# Exploring a nanobody interface with nucleoside 2-deoxyribosyltransferase

The target is nucleoside 2-deoxyribosyltransferase from Atopobiaceae: MSETKPEDVFRGEQCFISGPVTGVENRNKPAFDAVKKWLLYEGAEVAYNPTEDINPDISWEEAMRTCIRVLAEYPFSVLVCLPGSLESSGSTLEQSIAEALDMKIVYLDQSAVDKLKAEVGV

The starting nanobody is: QVQLQESGGGLVQAGGSLRLSCAASGNISSIYFEGWYRQAPGKEREFVAAIFRKGTIAYADSVKGRFTISRDNAKNTVYLQMNSLKPEDTAVYYCASNYPKYWGQGTQVTVSS

Structure prediction before any mutation:
Amino acid sequence: MSETKPEDVFRGEQCFISGPVTGVENRNKPAFDAVKKWLLYEGAEVAYNPTEDINPDISWEEAMRTCIRVLAEYPFSVLVCLPGSLESSGSTLEQSIAEALDMKIVYLDQSAVDKLKAEVGV
Amino acid sequence: QVQLQESGGGLVQAGGSLRLSCAASGNISSIYFEGWYRQAPGKEREFVAAIFRKGTIAYADSVKGRFTISRDNAKNTVYLQMNSLKPEDTAVYYCASNYPKYWGQGTQVTVSS
């Protein structure tokens, strides 16, 4: 896992980006944005960034309901997990759903995400 | 509705091995995630290893290649085999199911140099 060539894993795939939001500076949006840009560059057909769709004023439960609805209704093939995803209640739940839906789960290294953020100026 | 009991902790020399066990009881059919977390004195609890319902496994980078998570469904028990232990692995190890909902009481692991 995680050491596969990125372009081979994501080309033509429909990716859902998952990771910690609550308690992270700027709602971790720089990491989500950088990873979305990178996935599309690597040839992903879709790269869903939930921080683009979710109003920061709504409750955790309402945000989670939206993410579950999107994850279930669209035919995602890959869940792309940011660093810290296994210490995030929302992301851990999304990982369980992804496994149940037979999606591929990819865990990104902190150093890789830091490099991507630096490359896009965030 | 889920009770978790850790066992197998103790004192071990650096380079040694321990196997932790987490026995689950109660509403077992509701479990879709089982994991190990650890907390050293004065530090935040951190992720160690996880196993999901269909057998997907994840490890923290700091333990990859040294720790192995496994599950015995007949015994409703999850194991953490810890090899090549280092002093920095010293912590209370917690079993969790359906993170962060259910937690065991913790088992102390102390690795002496």
């Amino acid at each position: 896992m995680s050491e596969t060539k990125p372009e081979d894993v994501f080309r033509g795939e429909q990716c859902f980006i998952s990771g910690p939001v609550t308690g992270v500076e700027n709602r971790n949006k720089p990491a989500f944005d950088a990873v979305k840009k990178w996935l599309l560059y690597e040839g992903a057909e879709v790269a869903y960034n939930p921080t683009e769709d979710i109003n920061p004023d709504i409750s955790w439960e309402e945000a989670m309901r939206t993410c579950i609805r999107v994850l279930a209704e669209y035919p995602f093939s890959v869940l792309v997990c940011l660093p810290g995803s296994l210490e995030s209640s929302g992301s851990t739940l999304e990982q369980s759903i992804a496994e149940a839906l037979d999606m591929k789960i990819v865990y990104l290294d902190q150093s890789a995400v830091d490099k991507l953020k630096a490359e896009v100026g965030v | 509705q889920v009770q978790l009991q850790e066992s197998g902790g103790g004192l071990v020399q650096a380079g040694g091995s321990l196997r932790l066990s987490c026995a689950a009881s109660g509403n077992i059919s509701s479990i879709y995630f089982e994991g190990w977390y650890r907390q050293a004195p004065g530090k935040e609890r951190e992720f160690v290893a996880a196993i999901f319902r269909k057998g997907t496994i994840a490890y923290a980078d700091s333990v990859k290649g040294r720790f192995t998570i496994s599950r015995d469904n007949a015994k409703n028990t999850v194991y953490l085999q810890m090899n090549s232990l280092k002093p920095e692995d010293t912590a209370v190890y917690y079993c969790a199911s359906n993170y962060p909902k259910y937690w065991g009481q913790g088992t102390q692991v102390t690795v002496s140099s």

Numbering is sequential along each chain, not by an antibody scheme. All structures and binding effects here are computed and would need confirming by experiment.

The site is mostly helical. In the nanobody's CDR1 loop, Y32 and F33 cover target T92, L93 and S96. In CDR2, F52 lies against target L86, Q95, S96 and E99, while the backbone of residues 53–56 hydrogen-bonds to that glutamate. CDR3 residues Y99 and P100 sit around target S89, and framework residues Y37 and F47 meet target L86 and E87.

Each mutant is compared with the reference, the best design so far.

## G55N/P100L

What happens when CDR2 trades glycine for asparagine and CDR3 trades proline for leucine? The mutant ranks better and becomes the reference. N55 keeps the backbone hydrogen bond to target E99. L100 reaches target E87 and S88 as well as S89, while binder Y99 exchanges target E87 for W60 and L93. Broader CDR3 packing may help, though neither mutation is tested alone.

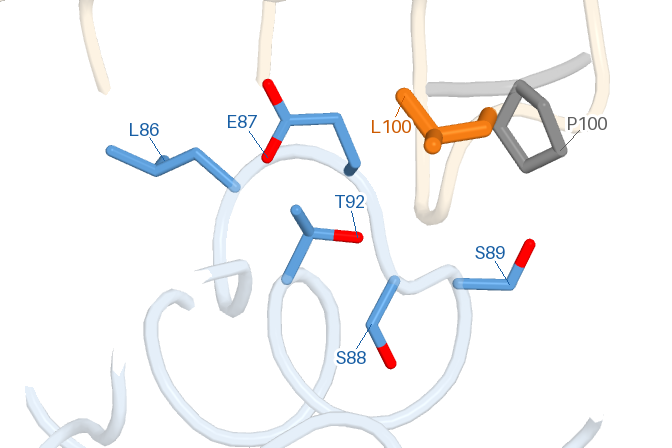
P100L near target E87, S88 and S89, with the old side chain gray, the new one orange and target residues blue. Here and below, any dashes link polar atoms that lie close in one sampled model; the text follows the consensus of the predictions, so the two can differ.

## F33I/L100V

Can smaller, branched hydrophobic residues serve at 33 and 100? This pair ranks far worse, and the nanobody cannot be placed reliably. Isoleucine and valine may lack the reach of F33 toward target T92 and of L100 toward target E87–S89.

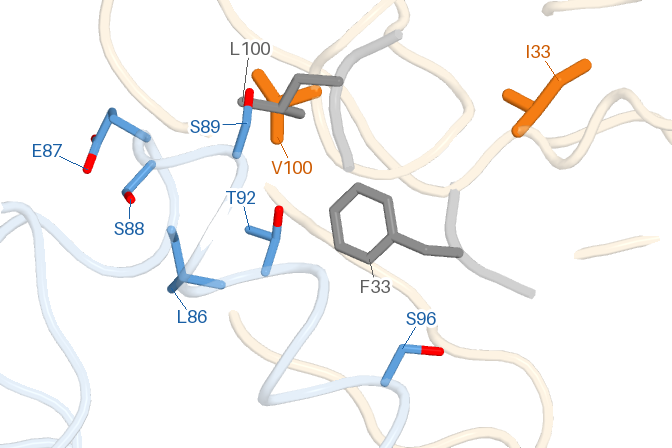
F33I/L100V beside target E87, S88, S89 and T92.

## F52H/T56N

How does CDR2 respond to histidine and asparagine? The mutations are predicted to be severely damaging, leaving the binding mode uncertain. In the reference, F52 and T56 both touch target E99. A smaller, polar ring at 52 may cover that helix less well.

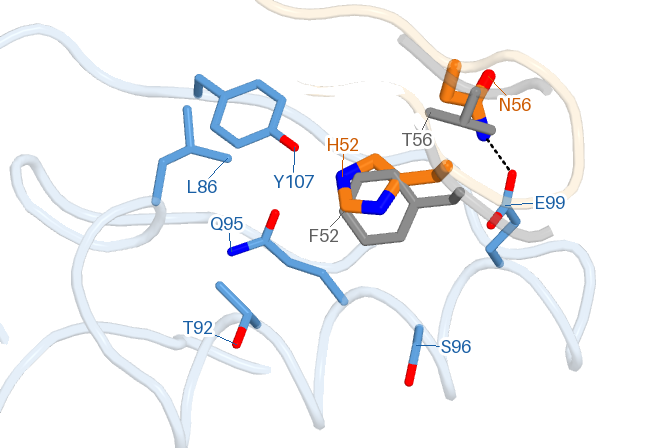
F52H/T56N with target Q95, S96, E99 and Y107.

## R53K/T56H

What about lysine at 53 and histidine at 56? This mutant ranks better, and both mutations carry forward. The two positions retain their backbone bonds to target E99. H56 gives up threonine's side-chain bond to E99 but touches target I105 and Y107 and hydrogen-bonds to the tyrosine. A ring that both packs and bonds plausibly suits this spot.

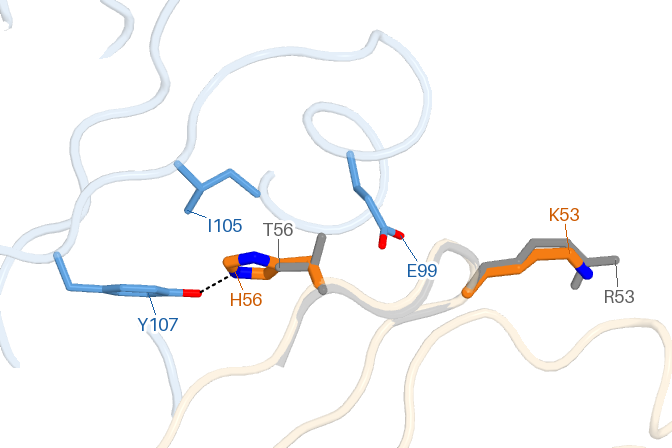
R53K/T56H alongside target E99, I105 and Y107.

## Y32F/K53Y

Does it help to remove a hydroxyl at 32 and add a ring at 53? The result ranks far worse. Y53 reaches target A100, but F32 loses tyrosine's contacts with target L93 and S96. Binder F33, F52 and Y99 also lose contacts, suggesting a widespread disturbance.

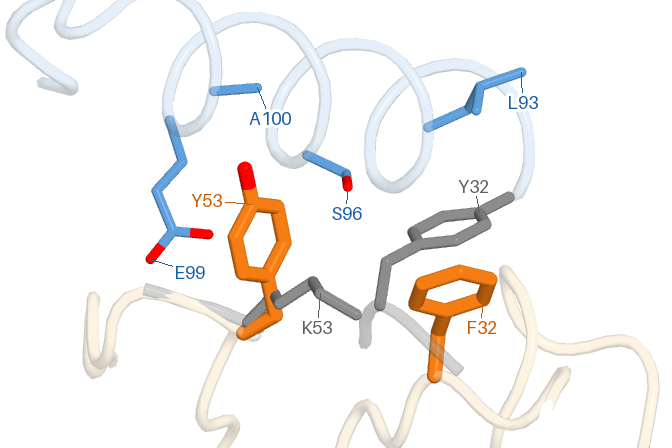
Y32F/K53Y near target L93, S96, E99 and A100.

## Y32E/F33G

Can glutamate and glycine replace the CDR1 aromatics? The exchange is predicted to be highly damaging, and no dependable complex emerges. Removing both rings probably leaves target T92, L93 and S96 poorly covered.

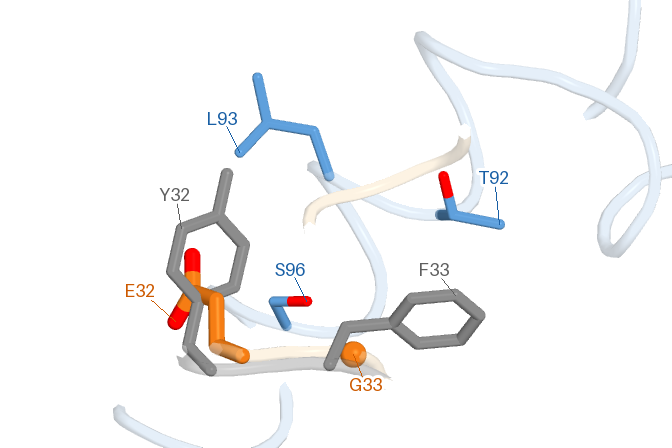
Y32E/F33G overlaid on the reference pose, with target T92, L93 and S96.

## K53N/A58W

What follows from asparagine at 53 and tryptophan at framework position 58? The mutant ranks far worse, with its placement unresolved. A58 already touches target Y107, so a large, rigid side chain may be hard to accommodate.

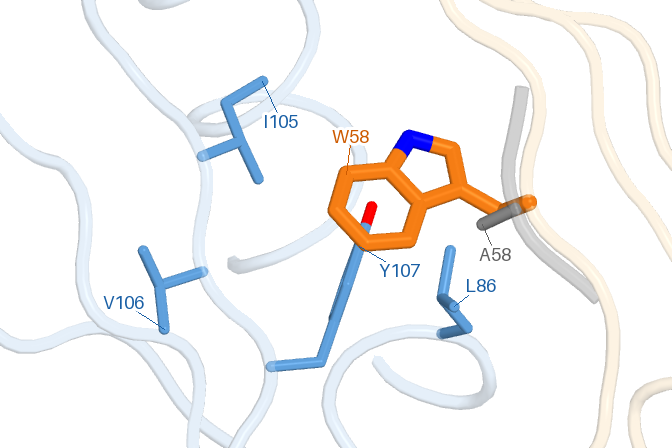
A58W overlaid on the reference pose, near target L86, I105 and Y107.

## Y32E/A58Y

How does glutamate at 32 fare with tyrosine at 58? It ranks far worse than the reference. Y58 adds target L86 to its contact with Y107, but E32 loses target L93 and only grazes S96. A carboxylate is probably a poor partner for that leucine.

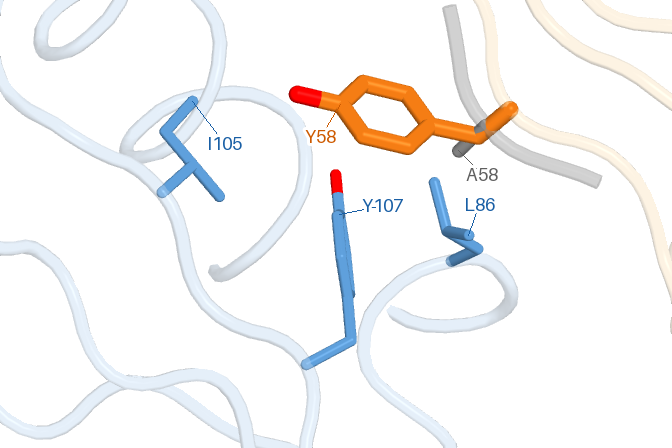
A58Y beside target L86, I105 and Y107.

## F52Y/Y99F

Does adding a hydroxyl at 52 and removing one at 99 matter? Together they are predicted to be very damaging. In the reference, F52 lies against target Q95, S96 and E99, and binder Y99 against target W60, S89 and L93. Without a trustworthy mutant structure, contacts cannot explain the loss.

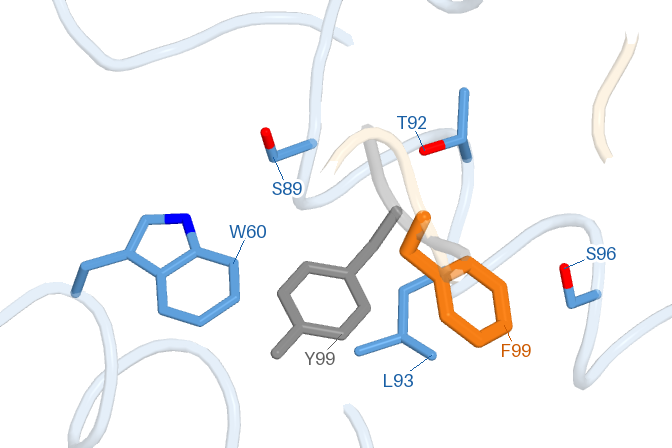
Y99F overlaid on the reference pose, with target W60, S89 and L93.

## Y32R/N55R

Would arginines at 32 and 55 suit a site with acidic residues? They rank far worse and yield no reliable arrangement. N55 binds target E99 through its backbone, which needs no charge, while arginine may replace Y32 poorly against target L93.

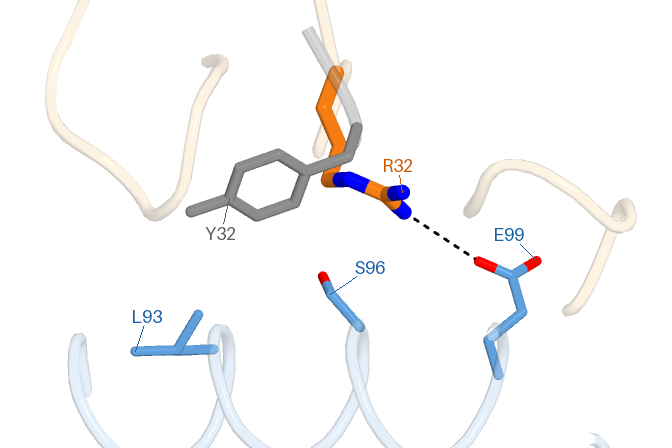
Y32R near target L93, S96 and E99.

## F52A/L100R

What if position 52 shrinks while 100 gains a charge? The prediction is strongly damaging, with the docking left uncertain. Alanine presumably cannot fill the ring's space beside target Q95 and S96, and the leucine against target E87–S89 is gone too.

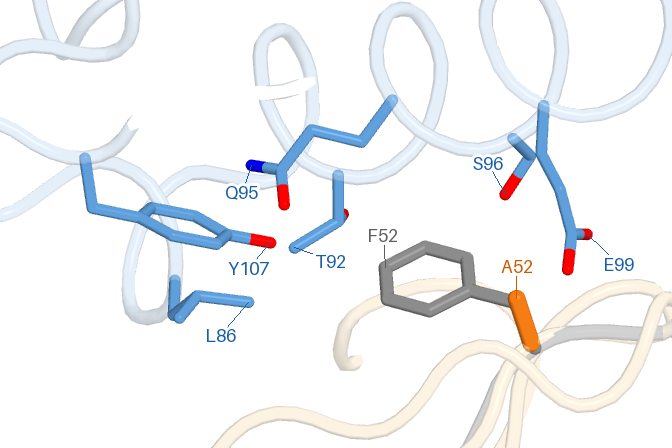
F52A overlaid on the reference pose, beside target Q95, S96 and E99.

## Y32I/L100S

Are isoleucine at 32 and serine at 100 suitable? This combination ranks far worse. I32 keeps target S96 but misses L93, and S100 makes no lasting contact. Both side chains appear too short to reproduce the earlier packing.

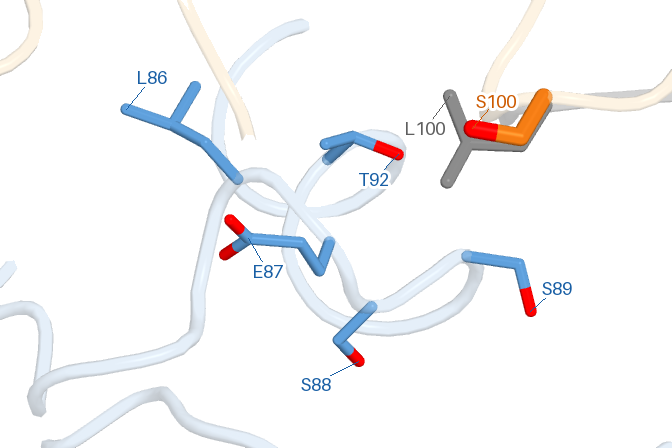
L100S with target E87, S88 and S89.

## Y32F/E34M

How does phenylalanine at 32 fare beside methionine at 34? The pair is predicted to be advantageous and joins the reference. F32 keeps target L93 and S96, so the hydroxyl seems dispensable here. Position 34 has no stable target contact before or after, and binder L100 loses target S88, so contacts do not explain the gain. The contrast with Y32F/K53Y shows how much the accompanying mutation matters.

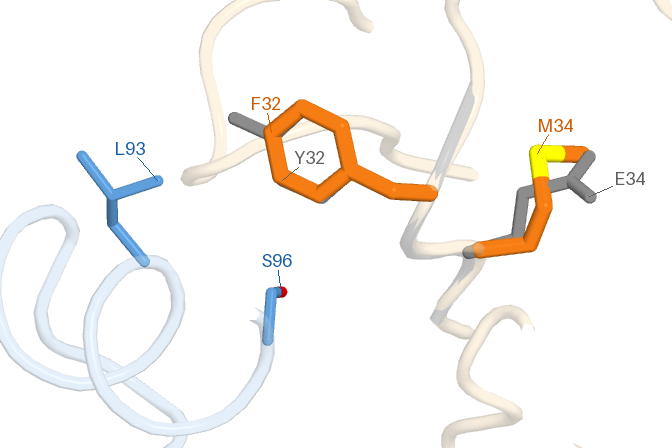
Y32F/E34M with target L93 and S96.

## F32S/F52R

Can serine and arginine stand in for two phenylalanines? The mutant ranks far worse and finds no convincing orientation. Both rings touch target S96 in the reference, and polar replacements probably undo the packing around it.

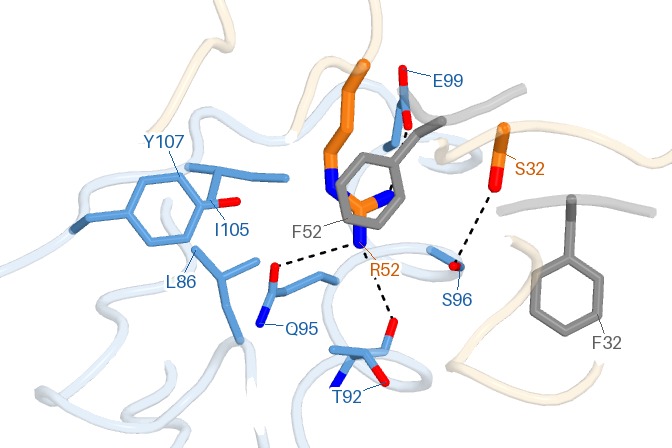
F32S/F52R near target T92, Q95, S96 and E99.

## F32L/L100R

What do leucine at 32 and arginine at 100 offer? They are predicted to be heavily damaging. R100 hydrogen-bonds to the backbone of target E87 but loses S89, while L32 loses target L93. The new bond apparently cannot make up for the reduced packing.

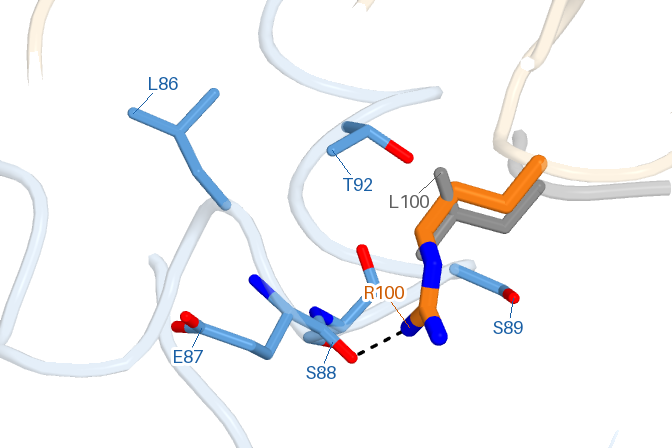
L100R beside target E87, S88 and S89.

## F52Y/Y99D

How does tyrosine at 52 combine with aspartate at 99? This mutant ranks far worse, and its geometry is unsettled. A short acid seems ill suited to replace binder Y99 against target W60 and L93, although F52Y may also contribute.

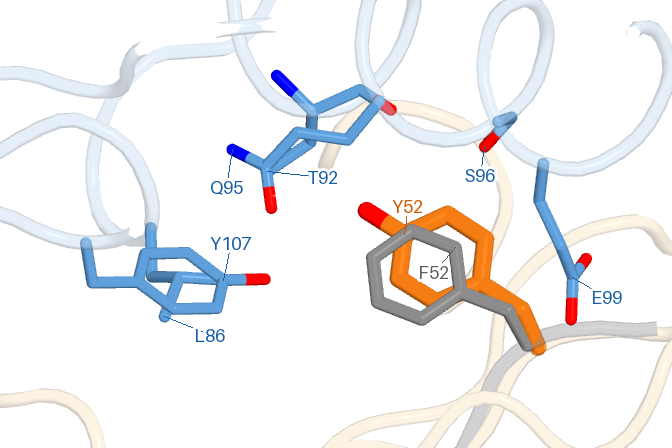
F52Y overlaid on the reference pose, with target Q95, S96 and E99.

## K54Y/A58R

What happens with tyrosine at 54 and arginine at 58? The mutations are predicted to be tolerated, ranking about the same, so the reference stays. Y54 loses lysine's salt bridge to target D102 but keeps the backbone bond to E99 and reaches A100. R58 and binder F52 gain target L86. Added packing may offset the lost charge pair.

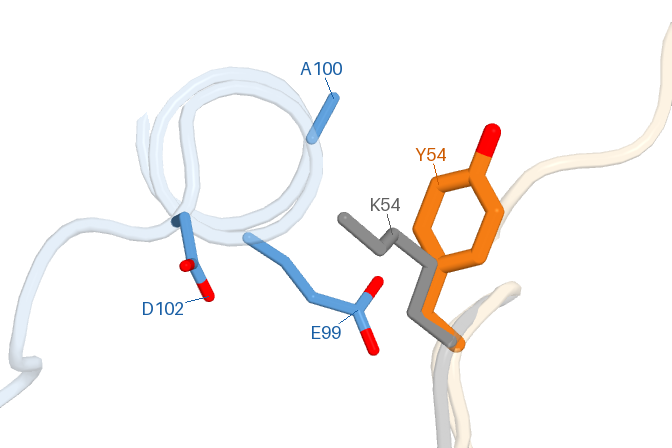
K54Y near target E99, A100 and D102.

## K53S/L100D

Do serine at 53 and aspartate at 100 fit? They rank far worse, and the nanobody shifts. S53 loses the backbone bond to target E99, D100 has no persistent contact, and binder Y99 leaves target W60. Repulsion between D100 and target E87 may contribute.

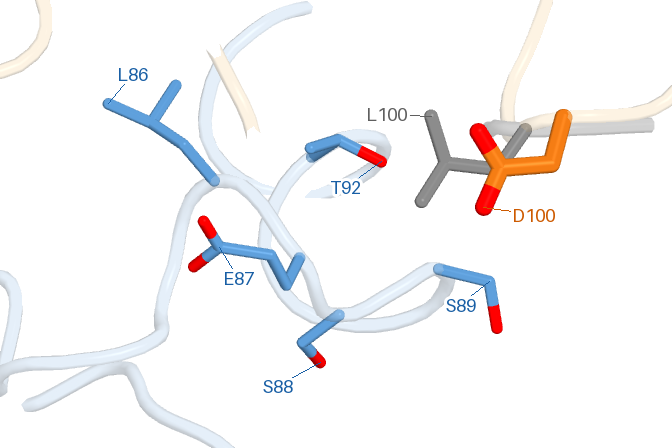
L100D alongside target E87, S88 and S89.

## What this target wants from a binder

The best design carries Y32F/E34M/R53K/G55N/T56H/P100L and ranks far better than the start, with a confidently predicted interface: QVQLQESGGGLVQAGGSLRLSCAASGNISSIFFMGWYRQAPGKEREFVAAIFKKNHIAYADSVKGRFTISRDNAKNTVYLQMNSLKPEDTAVYYCASNYLKYWGQGTQVTVSS

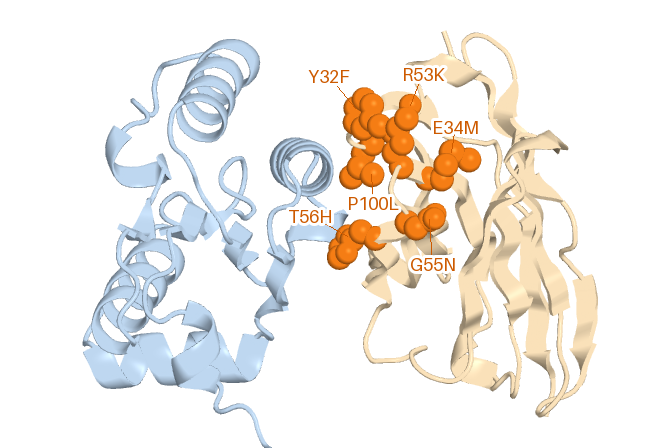
The final complex, with the target pale blue, the nanobody pale orange and side chains differing from the start as orange spheres.

The predictions favor aromatic coverage of the target's T92–E99 stretch, supplied by phenylalanine or tyrosine at binder position 32, together with F33, F52 and Y99. They also favor leucine at 100 against target E87 and S89, next to the framework contacts of Y37 and F47.

In CDR2, the favored arrangement keeps the backbone of 53–56 bonded to target E99, with histidine at 56 reaching target I105 and Y107. Positions 54 and 58 allow some variation, and the salt bridge to target D102 appears replaceable.

The predictions disfavor smaller or charged replacements for the aromatics, tyrosine at 52, large rings at 58, and short or charged residues at 100. Because the mutations come in pairs, each single-position preference remains an inference.